User: Which surface of the nucleoid-associated protein BT_0257, from Bartonella tribocorum, does this 72-residue minibinder cover?

Target: MREMMSMMKKAKEMQERMQKIQEEMANLQATGTAGGDLVSITLNGKNIITAIQIDPSLLKPEEAEILEDLIMAAYNEARAKIDNALEEKTKSMTAGLPLPSGFKLPF

Starting binder: SPRVLEAPDFSPEAERRLLERARRRAARRGGSDDDTRRALSRMLVDALVRGDKEEALLALVVLIEHREEVAQ

The predicted pose of the binder on its target:
Amino acid sequence: MREMMSMMKKAKEMQERMQKIQEEMANLQATGTAGGDLVSITLNGKNIITAIQIDPSLLKPEEAEILEDLIMAAYNEARAKIDNALEEKTKSMTAGLPLPSGFKLPF
Amino acid sequence: SPRVLEAPDFSPEAERRLLERARRRAARRGGSDDDTRRALSRMLVDALVRGDKEEALLALVVLIEHREEVAQ
Repeated sequence: MREMMSMMKKAKEMQERMQKIQEEMANLQATGTAGGDLVSITLNGKNIITAIQIDPSLLKPEEAEILEDLIMAAYNEARAKIDNALEEKTKSMTAGLPLPSGFKLPF
Repeated sequence: SPRVLEAPDFSPEAERRLLERARRRAARRGGSDDDTRRALSRMLVDALVRGDKEEALLALVVLIEHREEVAQ
């Protein structure tokens, strides 16, 4: 009886930790830039674009290909920063758990 | 000064409809993934020039997703 209650308490604590970490991950933000400061893109922890800044010099039809390249570069930098931040939080969250090497959480 | 656009969380249906528009435009030129990309980029620039912020942000999101799918 007491051993079952202890296991249930530990499972509840783990569930609460996971929920808090998911909230912190959703609130993460990272910004990537390209062309110096011509383009910047901000992502959150769910990989949703929350902000973009585009220098007005790029808002011309003849600059479309340059704008595309800078958008992708800024997005890829922001994505890499978010992926790294999520990886670091996942390591912190799973510290002390017996997980196989290469195991990935679904978030 | 730089323009700041805040992107809403677009529905999958809105994204599909914009991508279908781009693919119809691309079909007039051969329908390649590059033709679709160029159509999306033109739609983005045209929306920005018109000041249509919602269309611009939607085109931006779809352009990024399309380029990532093609790169895989």

Reply: It covers a strand edge and a neighbouring helical face that mixes hydrophobic and charged side chains. The binder's short strand pairs with target Ile52 and Ile54, while its second and third helices lie across the stretch from target Leu59 to Arg79. All structures and outcomes here are computed predictions rather than measurements.

User: What does Ile64→Tyr do in the binder's third helix?

Reply: Predicted affinity decreases. Ile64 nestles against target Ile71, Met72 and Tyr75, and the variant cannot be placed reliably. The large, hydroxyl-tipped ring probably fits this hydrophobic patch poorly.

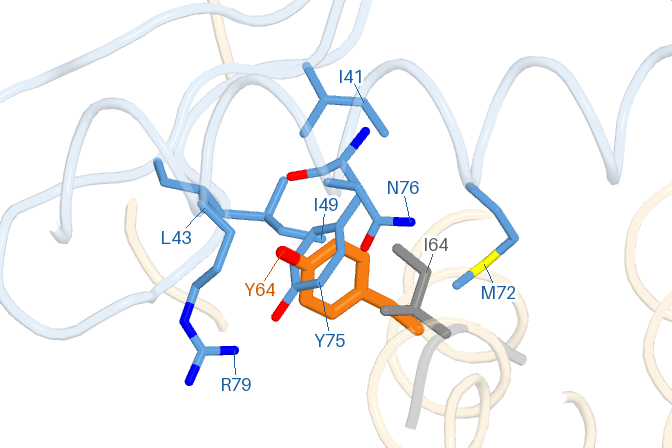
Ile64→Tyr laid onto the earlier pose, with the old side chain gray, the new one orange and target residues, including Met72 and Tyr75, blue. These views use one predicted model apiece and draw its polar contacts as dashes; the description keeps to bonds found in a majority of the models.

User: And Asp9→Leu, in the loop after the binder's strand?

Reply: It ranks about the same. Asp9 only grazes target Ile48, so there may be little to lose, though the variant's pose is uncertain.

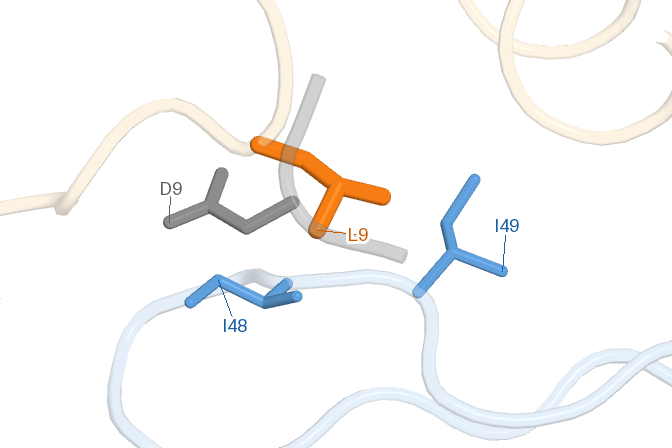
Asp9→Leu beside target Ile48 and Ile49.

User: What about Leu48→Arg in the binder's second helix?

Reply: That is a predicted loss. Leu48 rests on target Leu59, and with arginine no dependable pose emerges. A charge is presumably costly at this nonpolar contact.

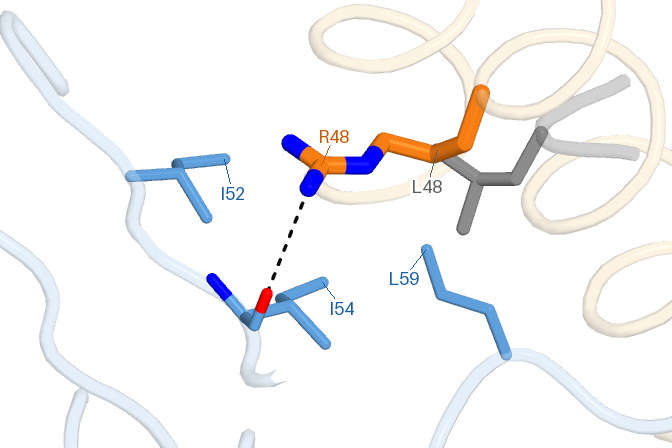
Leu48→Arg with target Ile52, Ile54 and Leu59.

User: How does Val4→Ala fare in the binder's strand?

Reply: Predicted affinity holds level. Val4 lies against target Gln53, a contact that seems dispensable, although the placement of the alanine variant is unclear.

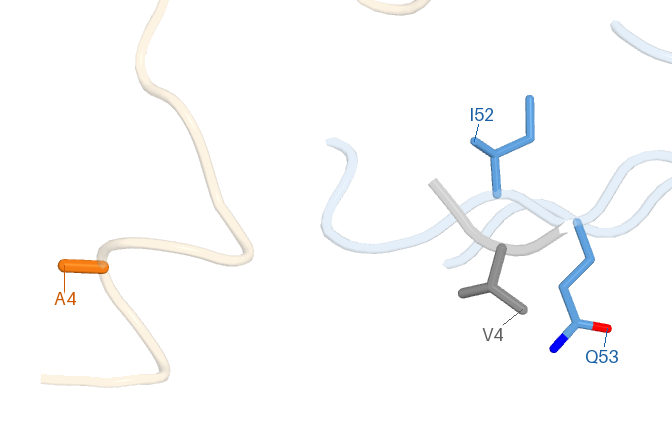
Val4→Ala laid onto the earlier pose, near target Ile52 and Gln53.

User: Ser1→Phe, at the binder's tip?

Reply: The ranking is essentially unchanged. Ser1 brushes target Pro56, whereas phenylalanine finds no lasting partner. Binder Arg42 picks up target Pro61, without evident benefit.

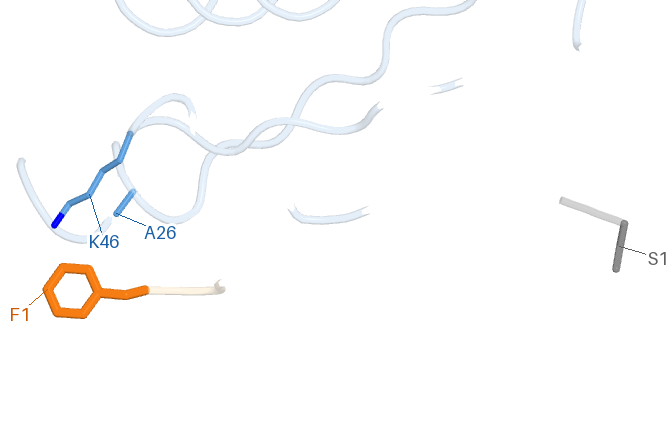
Ser1→Phe with target Ala26 and Lys46, the old binder laid onto the new pose.

User: Does Leu5→Val in the binder's strand matter?

Reply: It ranks about level. Leu5 makes a backbone hydrogen bond with target Ile52, while valine merely skims target Thr50 and Ala51. The contacts do not explain why this is tolerated.

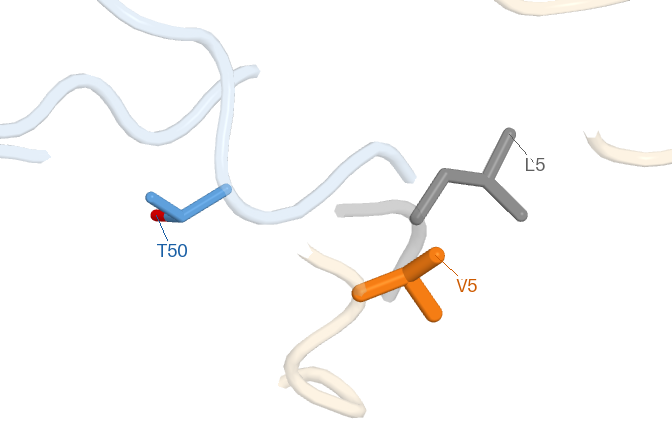
Leu5→Val near target Thr50, the old binder laid onto the new pose.

User: What happens with Ser41→Leu in the binder's second helix?

Reply: Predicted affinity stays similar. Serine touches and hydrogen-bonds to target Glu68; leucine instead presses against target Ala64, Leu67 and Glu68. The added packing may offset the lost bond.

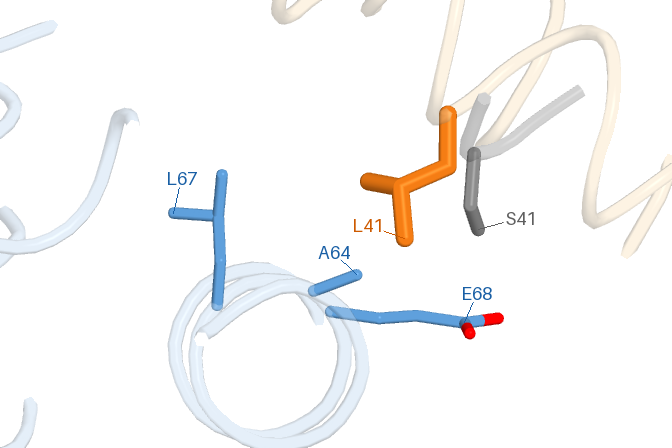
Ser41→Leu with target Ala64, Leu67 and Glu68.

User: And Glu6→Leu, back in the binder's strand?

Reply: There is no clear predicted change, although the pose shifts. A glancing contact with target Thr50 gives way to an equally faint one with target Ile48.

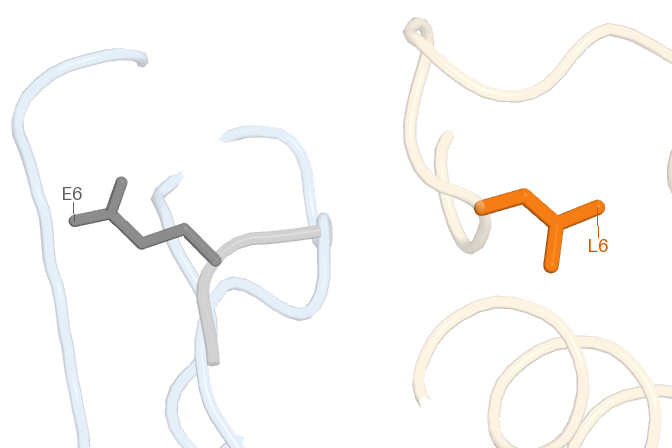
Glu6→Leu, with the old binder laid onto the new pose.

User: How about Arg37→Tyr in the binder's second helix?

Reply: This variant ranks worse. Arg37 lies along target Glu68 and forms a salt bridge with it. The variant has no trustworthy pose, but neutral tyrosine cannot supply that charge pair, which may explain the loss. The starting design is still the current lead.

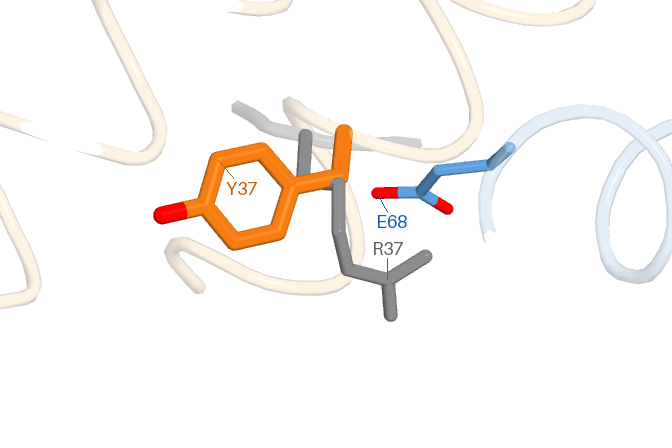
Arg37→Tyr beside target Glu68.

User: What does Arg3→Ile do in the binder's strand?

Reply: Predicted affinity increases, making this the current lead. Both residues form a backbone hydrogen bond with target Ile54 and lean on target Leu59, and binder Leu57 now meets target Ile52. Isoleucine is hydrophobic and favors strands, so it plausibly suits both the neighbouring leucine and the backbone pairing.

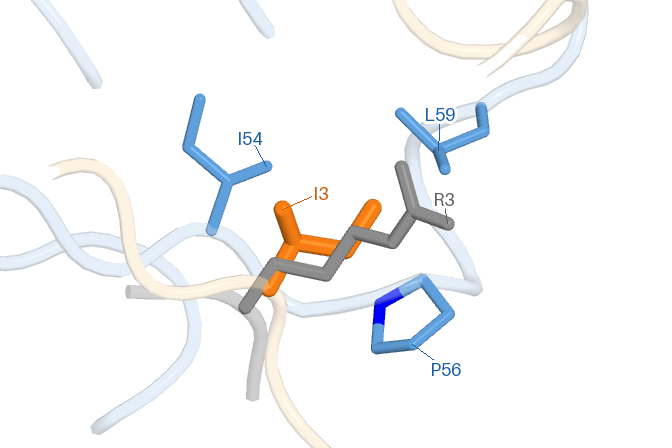
Arg3→Ile with target Ile54, Pro56 and Leu59.

User: With Ile3 in place, what about binder Arg37→His?

Reply: Predicted affinity is lower, so arginine stays. Histidine, shorter and mostly neutral, scarcely reaches target Glu68, and the salt bridge disappears. As with tyrosine, this suggests that the position needs a long, positive side chain.

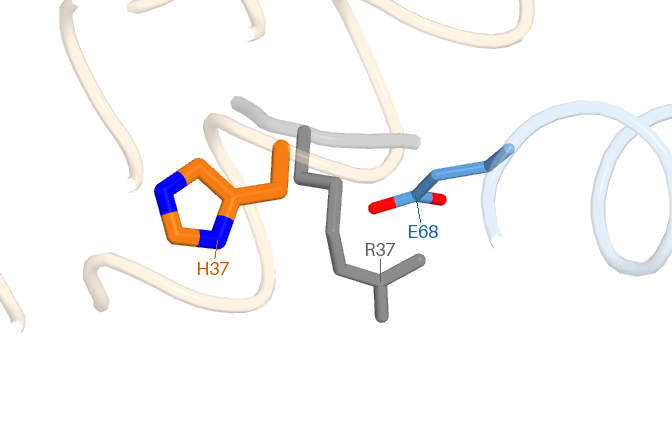
Arg37→His beside target Glu68.

User: And Leu60→Ala in the binder's third helix?

Reply: It brings a large predicted gain and joins Ile3 in the current lead. Leu60 sits against target Ile52 and Ile71, which alanine hardly contacts. Elsewhere, however, binder Val45 gains target Lys60 and binder Leu48 gains target Ile54. The leucine may have crowded the interface, with alanine letting the surrounding residues settle closer.

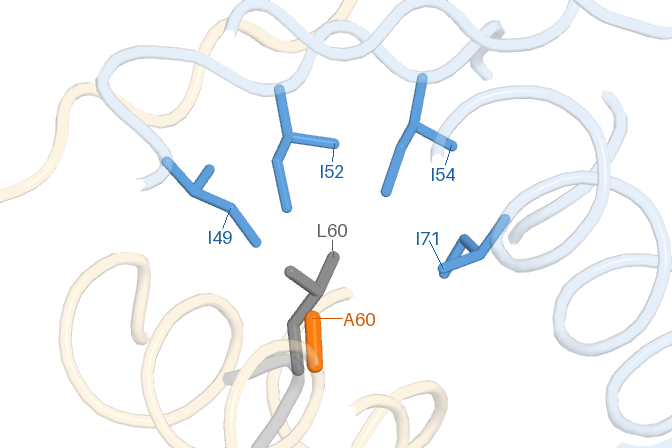
Leu60→Ala with target Ile49, Ile52, Ile54 and Ile71.

User: Glu69→Arg, further along that binder helix?

Reply: It ranks alongside the current lead and is not kept. Neither side chain engages the target consistently, so the charge reversal probably goes unfelt.

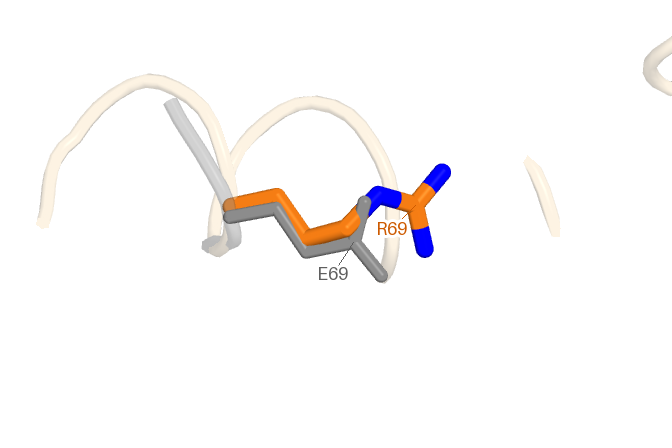
Glu69→Arg on the binder.

User: What comes of Ala7→Ser, just past the binder's strand?

Reply: Predicted affinity barely moves, and alanine stays. Both residues contact target Thr50 and pair with its backbone. Serine adds a hydrogen bond to the backbone of target Ile49, which may only repay the bonds given up with water.

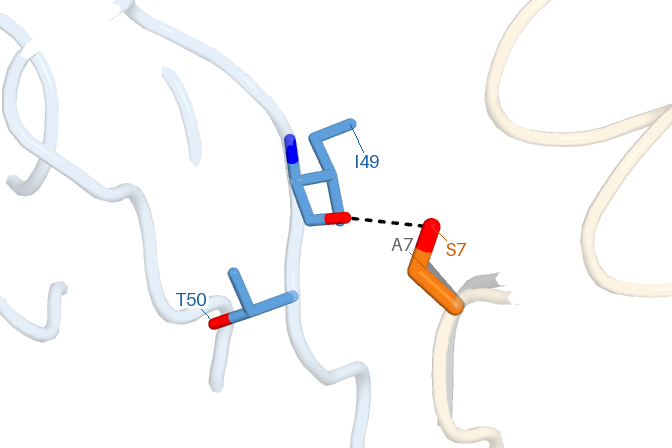
Ala7→Ser with target Ile49 and Thr50.

User: And Pro8→Gln, in the same binder loop?

Reply: This ranks better and is carried into the current lead. Neither residue has a stable contact with the target, so the contacts leave the gain unexplained. Relief of proline's backbone constraint is one possibility.

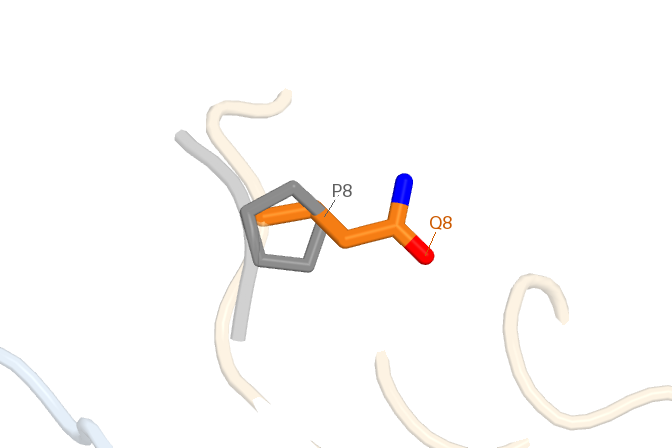
Pro8→Gln on the binder.

User: How does binder Glu69→Arg fare with Gln8 present?

Reply: Again the prediction is flat, and glutamate stays. The position still has no regular partner on the target with either charge.

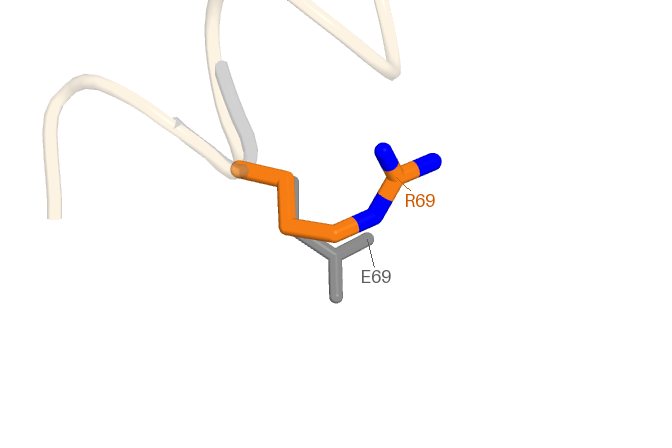
Glu69→Arg in close-up.

User: What about Val49→Leu in the binder's second helix?

Reply: Predicted affinity is comparable, so valine is retained. Leucine keeps valine's contact with target Leu59 and adds target Pro61, but binder Val45 loses target Lys60. The two changes may cancel.

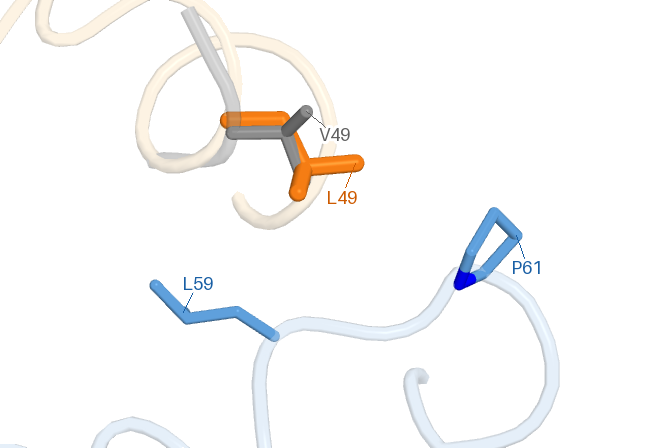
Val49→Leu with target Leu59 and Pro61.

User: Which design ranks best overall?

Reply: The one carrying Arg3→Ile/Pro8→Gln/Leu60→Ala. Its predicted affinity is far higher than that of the start, and its interface is modelled with confidence.

Final binder: SPIVLEAQDFSPEAERRLLERARRRAARRGGSDDDTRRALSRMLVDALVRGDKEEALLAAVVLIEHREEVAQ

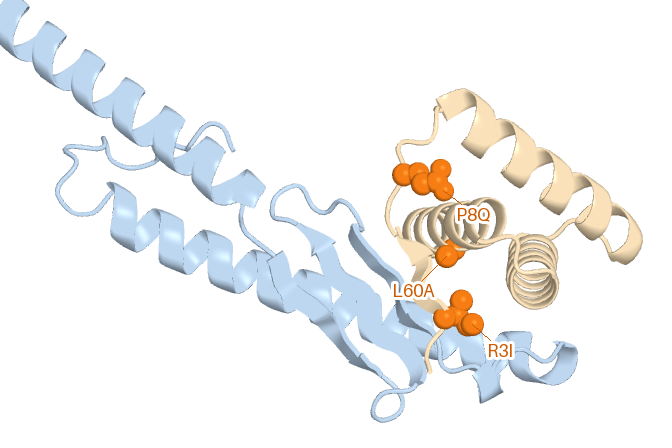
The final complex, with the target pale blue, the binder pale orange and the side chains that differ from the start as orange spheres.

User: So what does this target want from a binder?

Reply: The predictions favor backbone pairing along its strand edge, with binder positions 3, 5 and 7 bonding to target Ile54, Ile52 and Thr50. At position 3, next to target Leu59, hydrophobic isoleucine is preferred to arginine. In the following loop, glutamine ranks above proline at position 8.

They also favor aliphatic side chains sized to the surface: binder Leu48 on target Ile54 and Leu59, and binder Ile64 on target Ile71, Met72 and Tyr75, with binder Val45, Val49 and Leu57 adding contacts. Binder position 60 does much better with a small alanine, even though leucine touches more of the target.

The acidic part of the target helix appears to call for positive charge. The clearest case is binder Arg37 on target Glu68. Binder Arg38 also pairs with target Glu65, and binder Arg67 with target Glu68 and Asp69, though no variant tests those arginines.

The predictions argue against arginine at binder position 48, tyrosine at 64, and trading Arg37 for a neutral ring. Extra hydrophobic bulk at binder positions 1, 6, 9, 41 or 49 brings no predicted gain, so an added contact alone is a poor guide to a better design.